# Side-chain replacements in an antibody designed against Cgi121

The target is the regulatory protein Cgi121 from Methanocaldococcus jannaschii.

Target sequence: MIIRGIRGARINNEIFNLGLKFQILNADVVATKKHVLHAINQAKTKKPIAKSFWMEILVRASGQRQIHEAIKIIGAKDGNVCLICEDEETFRKIYELIGGEIDDSVLEINEDKERLIREIFKIRGFGNVVERVLEKIALIELKKE

Starting antibody Fv, with VH and VL each numbered sequentially: VH: QVQLQESGPGLVKPSETLSLTCTVSGFSVSSYRLHWVRQAPGKGLEWLGVINPNGNTYYNTPFTSRLTISVDTSKNQFSLKLSSVTAADTAVYYCARSEQNAFLHWGQGTLVTVSS VL: EIVLTQSPDFQSVTPKEKVTITCRASQSIIFALHWYQQKPDQSPKLLIKHASILLSGIPSRFSGSGSGTDFTLTINSLEAEDAATYYCQQYDNKPWTFGQGTKLEIK

In silico complex, binder last:
């Protein structure tokens, strides 16, 4: 499984129609690679909310149970993205279509990104924003509806 | 047509600052990742650094204390300054534009000699 | 830092022969490698992107293969115009690095 940041991607909706095993997230809402790795682990181990493993990653990373809200929160837009692919061949095919430049620094926290993440995940108070996001996505099990 | 052209002095004295300008046409310097690459005579290519559209830079490790890459959007140019030069900095200097981390567009290169 | 080691450094080759140039990365770079051709007194020219994708306008006698740490550029019937120095470049992680180059000359 390959997880990489990409700077300046352009989302081509055709990527969703190729039957490929991947997920693509808005990197501006990703709280480092740890956030993604925890979402993947939950997608592997928890009772699925979504119909596919790849959509489950997006749902878990969003901290939402409703798929349309999850897509609204962390679904990829033109710009900085986190591309998650089953294998190298899938990564190559998607990357060729969306362009941009491989750059894992887009997954790191900066001041503007931390502010946005705190707002989106409704994180109040002090503490490491990454740890707070991990807590929020872990709490999705308590939102049984 | 996408074009890049290096300009600057061909001779620089040791300990001084090497200063080069890349003038571009066919695109805006503010829209692409722009690089400097050098090649010592008879040697291979060495990546020096990049400036991103947002103004952020990344310099190759040996150059982090000596290298500055900057952009002048009003002139559609970007520049290299390398301080405290020695004979080891003698090279052909290229400016280049990247897409998908590949250098598709290069300047013609300019030789800079560091000598007394 | 990712070191790219090319082999051979130099090769004298006969037209119409198959030529193989290798590039070995010091760590896995998946497919994050490009190949460039540089003729004397010219800027480098991109030949192959992402290890194996031939750029438009490059002759089909050129091909690239490999992933992980071991990569190969193949010229499958050398032409005289292919006499040049060839470089691999990795973009997996900064700083971006080039191999030391492989010079091909015609016998």
């Amino acid at each position: 499984m390959i997880i990489r940041g990409i700077r300046g991607a352009r989302i081509n909706n055709e990527i969703f129609n190729l039957g490929l095993k991947f997920q693509i997230l808005n990197a501006d809402v990703v709280a480092t690679k740890k956030h993604v790795l925890h979402a993947i682990n939950q997608a592997k181990t928890k009772k699925p909310i979504a119909k596919s493993f790849w959509m489950e990653i997006l749902v878990r990373a969003s901290g939402q149970r409703q798929i349309h809200e999850a897509i609204k929160i962390i679904g990829a837009k033109d710009g900085n993205v986190c591309l998650i692919c089953e294998d190298e061949e899938t990564f190559r095919k998607i990357y060729e279509l969306i362009g941009g430049e491989i750059d894992d620094s887009v997954l790191e926290i900066n001041e503007d990104k931390e502010r946005l993440i705190r707002e989106i995940f409704k994180i109040r108070g002090f503490g490491n924003v990454v740890e707070r996001v991990l807590e929020k996505i872990a709490l999705i099990e308590l939102k049984k509806e | 047509q996408v074009q890049l052209q290096e300009s600057g002095p061909g001779l620089v004295k040791p300990s001084e600052t090497l200063s080069l300008t890349c003038t571009v046409s066919g695109f805006s310097v503010s829209s692409y990742r722009l690089h400097w690459v050098r090649q010592a005579p008879g040697k291979g290519l060495e990546w020096l650094g990049v400036i991103n559209p947002n103004g952020n830079t990344y310099y190759n490790t040996p150059f982090t204390s000596r290298l500055t890459i900057s952009v002048d959007t009003s002139k559609n140019q970007f520049s290299l300054k390398l301080s405290s030069v020695t004979a080891a900095d003698t090279a052909v200097y290229y400016c280049a534009r990247s897409e998908q981390n590949a250098f598709l567009h290069w300047g013609q290169g300019t030789l800079v000699t560091v000598s007394s | 830092e990712i070191v790219l080691t090319q082999s051979p450094d130099f090769q004298s080759v006969t037209p119409k022969e198959k030529v193989t140039i290798t590039c070995r990365a010091s760590q896995s770079i998946i497919f994050a490698l490009h190949w460039y051709q540089q003729k004397p007194d010219q800027s480098p020219k991109l030949l192959i992107k992402h290890a194996s994708i031939l750029l438009s306008g490059i002759p089909s006698r050129f091909s690239g293969s490999g992933s992980g740490t071991d990569f190969t550029l193949t010229i499958n019937s050398l032409e005289a115009e292919d006499a040049a120095t060839y470089y691999c470049q990795q973009y997996d992680n900064k700083p971006w690095t080039f191999g030391q180059g492989t010079k091909l000359e015609i016998k």

All structures and binding effects described here are computed rather than measured.

(1) Changing VL alanine 51 to glutamate is expected to make binding far weaker. The alanine, in CDR-L2, only grazes target Arg92, and with glutamate there the antibody can no longer be placed reliably on the target. An acid near an arginine looks attractive, but this position may lack room for a longer, charged side chain. Without a dependable structure, that remains a guess. Alanine stays.

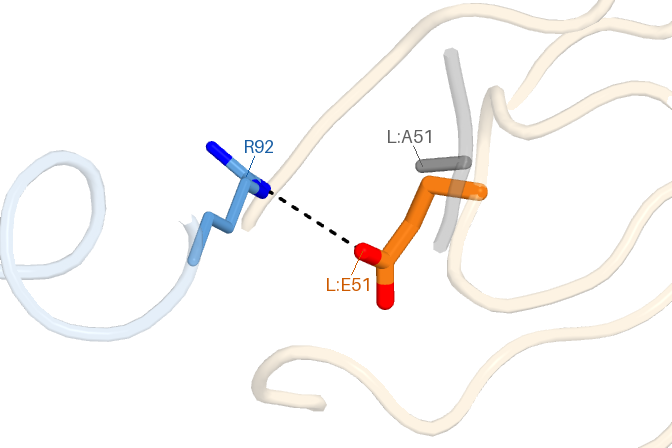
VL alanine 51 to glutamate beside target Arg92, with the old side chain in gray, the new one in orange and the target in blue. Throughout, dashed lines are the polar contacts of just the one model drawn; the text goes by what most predictions agree on, which may be fewer bonds.

(2) With VL serine 52 to glutamine, the predicted affinity stays about where it was. Both side chains make only glancing contact with target Arg92. Elsewhere, VH Arg33 and Asn52 settle against target Arg7, while VH Gln100 loses its hydrogen bond to the backbone of target Tyr95. The longer polar side chain seems to find nothing new to hold, and the starting design remains the best so far.

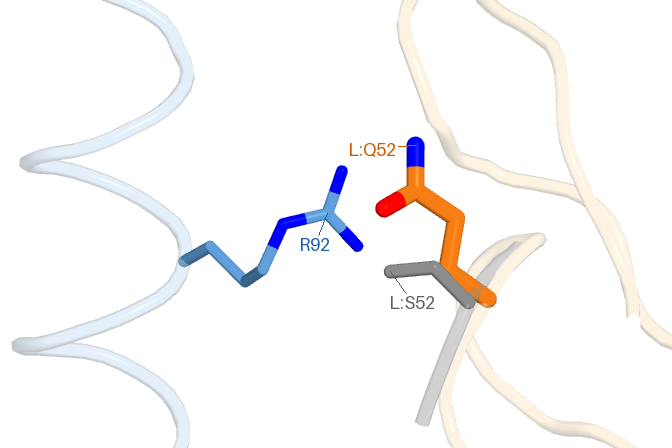
VL serine 52 to glutamine, shown with target Arg92.

(3) The VL tyrosine 91 to phenylalanine variant is predicted to bind more tightly than the best design so far. Either ring at this CDR-L3 position rests against target Ile102, and they differ only by a hydroxyl. Target Tyr95 changes partners, gaining VL Phe31 as VH Gln100 loosens its hold. A plausible reading is that a polar hydroxyl is unwelcome beside the hydrophobic isoleucine. VL Phe91 is carried forward.

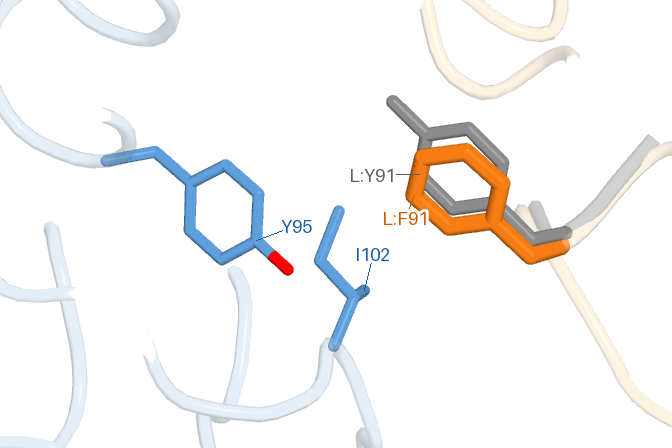
VL tyrosine 91 to phenylalanine, shown with target Tyr95 and Ile102.

(4) Set against the best design so far, the variant combining VH glutamine 100 to asparagine with VL phenylalanine 91 to tyrosine ranks lower for predicted binding. The shorter amide in CDR-H3 still skims target Tyr95, Gly99 and Gly100 but no longer reaches Glu101. The restored tyrosine still meets target Ile102, while VL Phe31 loses target Tyr95. Undoing the previous gain could explain the decline by itself, so the asparagine's share is unclear. Neither replacement is kept.

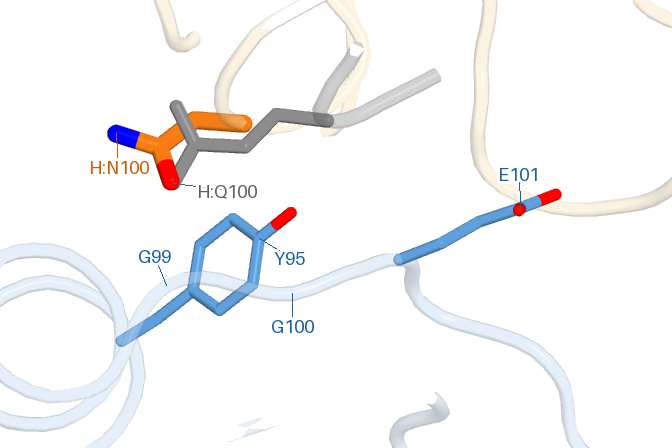
VH glutamine 100 to asparagine, shown with target Tyr95, Gly99, Gly100 and Glu101.

(5) VH glutamine 100 to serine: predicted to be a poorer binder than the best design so far. Like asparagine, serine stays loosely near target Tyr95, Gly99 and Gly100 and falls short of Glu101. Some contacts form elsewhere, but VL Lys94 also comes close to target Arg7, putting two positive charges together. Lost reach or this repulsion may account for the drop. Glutamine stays.

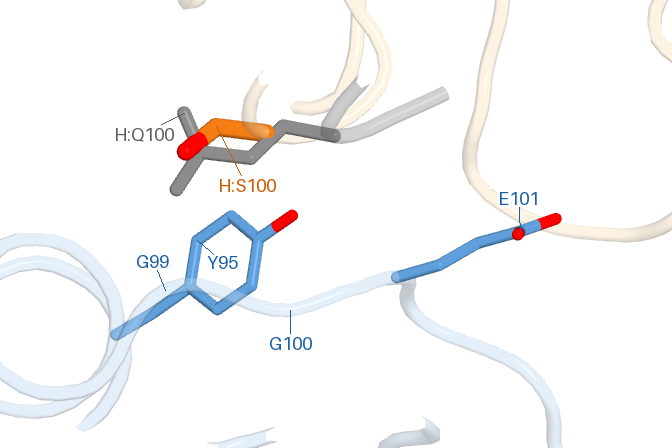
VH glutamine 100 to serine, shown with target Tyr95, Gly99, Gly100 and Glu101.

(6) With VL serine 52 to arginine, the binder is expected to hold the target about as firmly as before. Serine has no lasting contact in the best design so far, whereas arginine forms a salt bridge with target Glu89 and lies along target Arg92. That also brings like charges together, and VL Ile30 loses target Glu88 and Phe91. The gains and costs may simply cancel, and serine is retained.

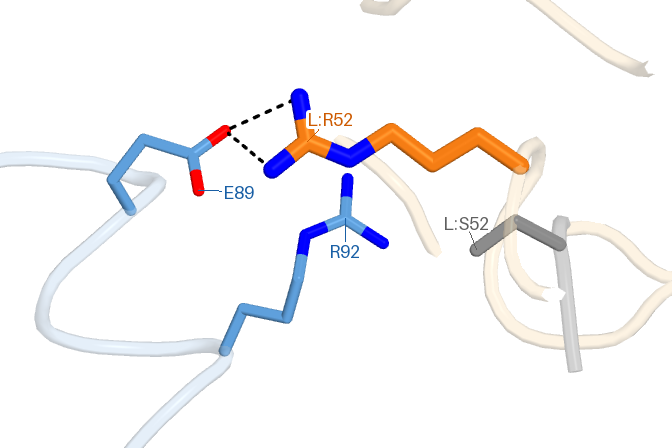
VL serine 52 to arginine, shown with target Glu89 and Arg92.

(7) Changing VH asparagine 101 to tyrosine and VL lysine 94 to arginine is predicted to make binding much weaker. The asparagine sits against target Glu101 and hydrogen bonds to the backbone of target Ile102, while the lysine forms a salt bridge with target Asp103. The variant yields no trustworthy complex. Since arginine preserves the charge, suspicion falls on the bulky ring replacing a small amide, though the effects cannot be separated. Both are dropped.

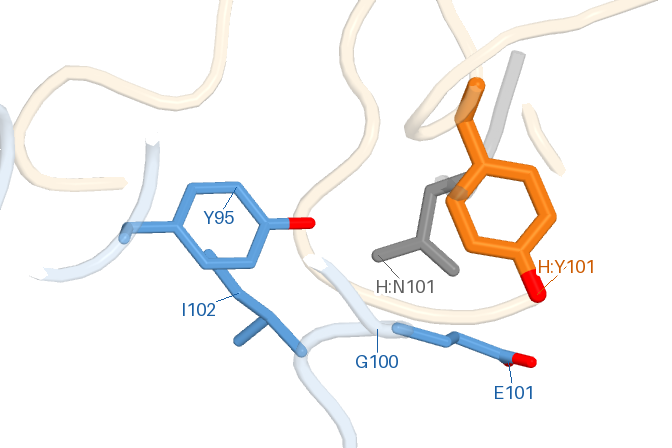
VH asparagine 101 to tyrosine, shown with target Tyr95, Gly100, Glu101 and Ile102.

(8) With VH serine 98 to tyrosine, the predicted affinity falls. This CDR-H3 serine lies just within reach of target Glu101, and the tyrosine instead brushes target Tyr95 and Gly100. VH Asn101 gives up its close fit against target Glu101 and leans on target Tyr95. The large ring may be nudging the loop out of place, a cost that new VL contacts with target Glu96 apparently do not repay. Serine stays.

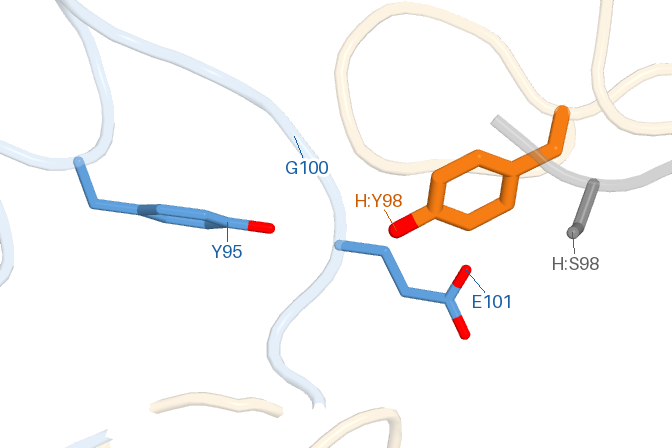
VH serine 98 to tyrosine, shown with target Tyr95, Gly100 and Glu101.

(9) The variant with VL isoleucine 30 to tryptophan and VL lysine 94 to tyrosine is expected to bind more tightly than the best design so far. In CDR-L1, isoleucine rests on Glu88 and Phe91 of the target's helix, while the broader tryptophan reaches Ile2 on a target strand. In CDR-L3, tyrosine trades the salt bridge with target Asp103 for a hydrogen bond and close packing with the same residue. VH also gains contacts with target Arg7 and Ser105. Covering more nonpolar surface may help, but neither replacement can take sole credit. Both are carried forward.

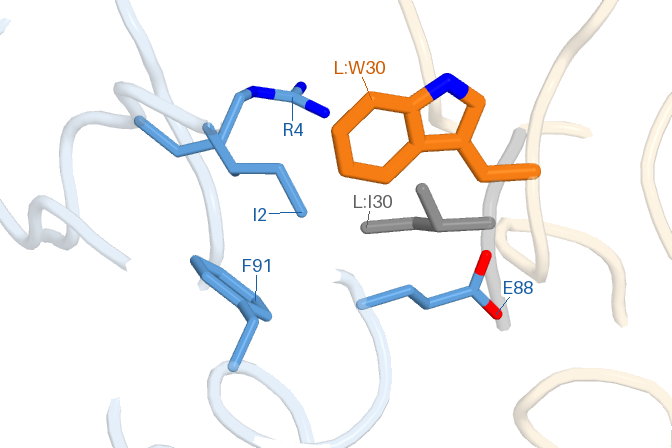
VL isoleucine 30 to tryptophan, shown with target Ile2, Arg4, Glu88 and Phe91.

(10) Compared with the best design so far, the variant with VL serine 52 to phenylalanine and VL aspartate 92 to glycine ranks far lower for predicted binding. Phenylalanine presses against target Arg92, which serine only grazes. Glycine keeps the backbone hydrogen bond to target Arg4 but loses the aspartate's salt bridge to it, and may make CDR-L3 floppier. Given the earlier tolerance at VL position 52, glycine is the likelier cause, although it is not tested alone. Neither is kept.

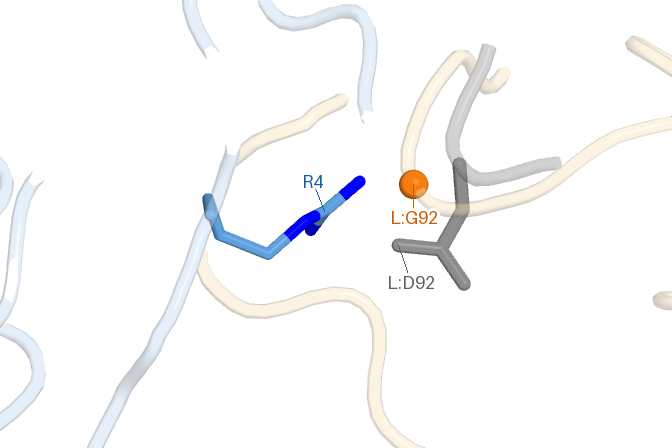
VL aspartate 92 to glycine, shown with target Arg4.

(11) VH asparagine 54 to lysine together with VH asparagine 101 to glycine: predicted to be a far poorer binder than the best design so far. Beforehand, Asn54 in CDR-H2 sits at the fringe of target Arg7, and VH Asn101 fits against target Glu101 and Ile102, hydrogen bonding to both. Afterward, no reliable bound arrangement emerges. Lysine could repel the arginine, and glycine removes the amide that grips the target's backbone, so either could contribute. Both asparagines stay.

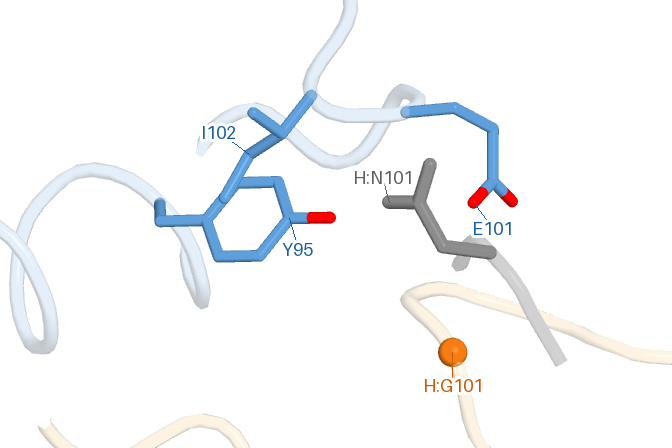
VH asparagine 101 to glycine, shown with target Tyr95, Glu101 and Ile102.

(12) With VL tyrosine 94 to asparagine, the binder is predicted to hold the target slightly more firmly. The tyrosine's hydrogen bond and packing with target Asp103 dwindle to a faint contact, while VH Asn101 gains a hydrogen bond to target Tyr95. The contacts do not clearly explain the small gain, but it suggests that the ring is dispensable here. VL Asn94 is carried forward.

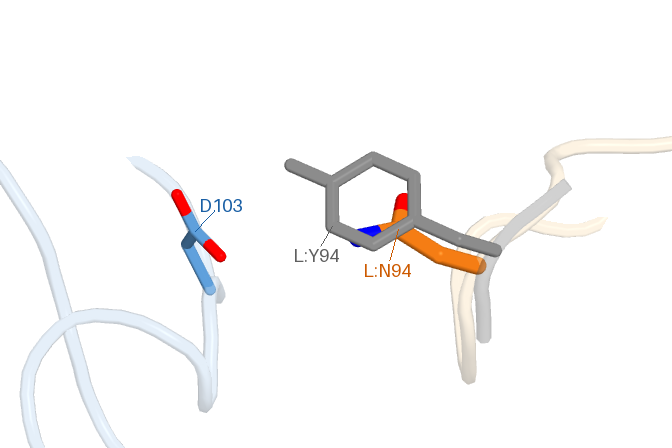
VL tyrosine 94 to asparagine, shown with target Asp103.

(13) Changing VL histidine 50 to tyrosine is expected to make little difference to binding. Both CDR-L2 residues lay a ring against target Tyr95 and hydrogen bond to target Arg92 through their own backbone. Either flat ring seems able to do the job, and the backbone bond needs no particular side chain. Histidine is retained.

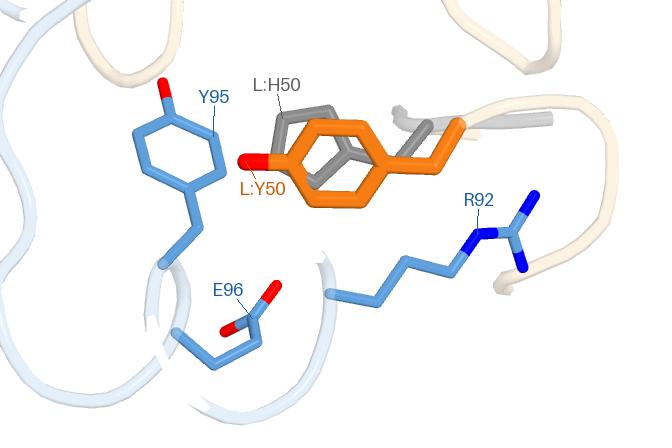
VL histidine 50 to tyrosine, shown with target Arg92, Tyr95 and Glu96.

(14) With VH glutamine 100 to tyrosine, the computed affinity is essentially unchanged. In the best design so far, this residue hydrogen bonds to target Glu101 through its backbone, and tyrosine does likewise. Taken with the earlier serine result, this suggests that the position accepts added bulk more readily than shortening. Glutamine stays.

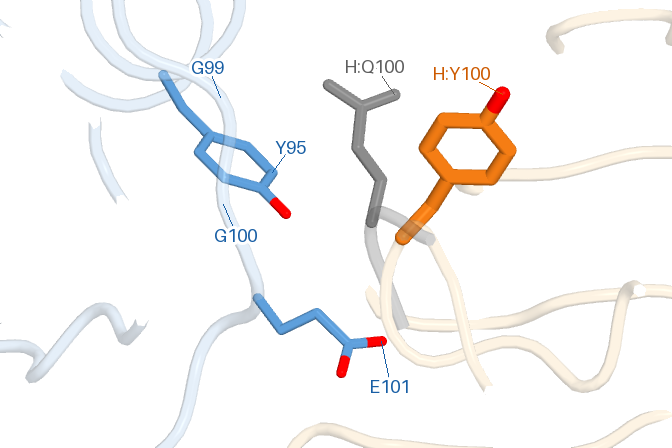
VH glutamine 100 to tyrosine, shown with target Tyr95, Gly99, Gly100 and Glu101.

(15) The VL phenylalanine 91 to valine variant is predicted to bind about as well as the best design so far. By now the phenylalanine only skims target Ile102. Valine makes no persistent target contact, and VL Phe31 picks up the isoleucine, while CDR-H3 loses some of its hold on target Glu101 and Ile102. The result fits the idea that nonpolar character matters more here than a ring. Phenylalanine is retained.

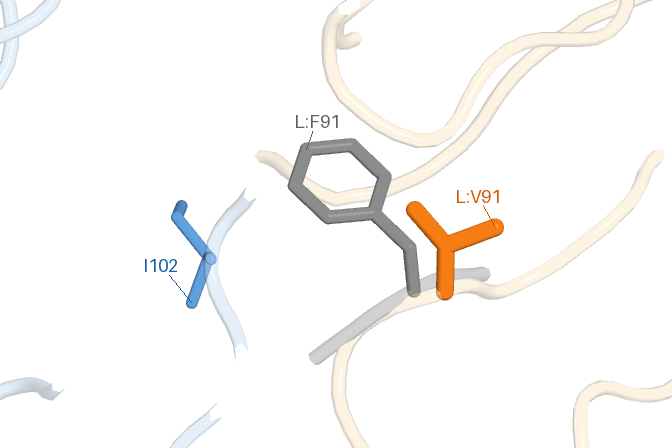
VL phenylalanine 91 to valine, shown with target Ile102.

The best design overall is variant 12, which differs from the start by VL isoleucine 30 to tryptophan, tyrosine 91 to phenylalanine and lysine 94 to asparagine. It is predicted to bind far better than the starting design, with moderate confidence in the modelled interface.

Final design: VH: QVQLQESGPGLVKPSETLSLTCTVSGFSVSSYRLHWVRQAPGKGLEWLGVINPNGNTYYNTPFTSRLTISVDTSKNQFSLKLSSVTAADTAVYYCARSEQNAFLHWGQGTLVTVSS VL: EIVLTQSPDFQSVTPKEKVTITCRASQSIWFALHWYQQKPDQSPKLLIKHASILLSGIPSRFSGSGSGTDFTLTINSLEAEDAATYYCQQFDNNPWTFGQGTKLEIK

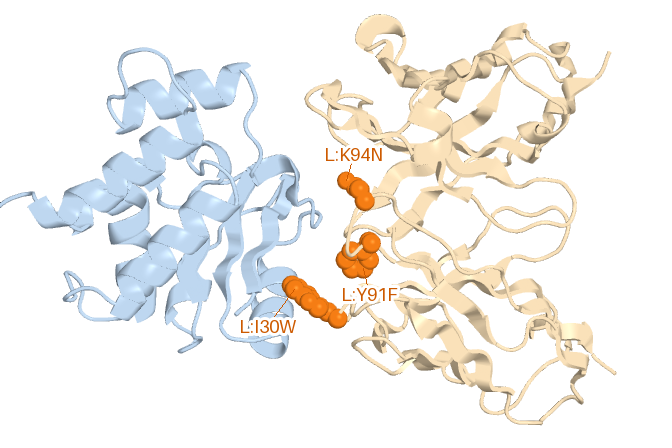
The whole final complex, with the target in pale blue, the binder in pale orange and the side chains that differ from the start as orange spheres.

Against this target, the predictions favor a polar grip on the loop from Glu101 to Asp103. VH Arg33 forms salt bridges with both acids, while VH Ser98 and the backbone of the following CDR-H3 residues hydrogen bond to target Glu101. A small side chain appears to suit VH position 98, and a compact amide VH position 101, where it bonds to target Tyr95 and the backbone of Ile102. Both variants that replace this asparagine fare far worse, though each carries a second replacement.

On the VL side, the predictions favor rings against the target's helix and nearby strand. VL Trp30 covers target Ile2, Arg4 and Phe91, VL Phe31 meets target Glu88, Phe91 and Arg92, and histidine or tyrosine at VL position 50 lies against target Tyr95. In CDR-L3, they favor a nonpolar residue at position 91, an aspartate at 92 to pair with target Arg4 and, slightly, asparagine over tyrosine at 94.

They argue against glutamate at VL position 51, a large ring at VH position 98 and shortening VH position 100 to serine, and probably against giving up VH Asn101 or VL Asp92. Longer side chains at VL position 52 bring no predicted benefit, even when one adds a salt bridge.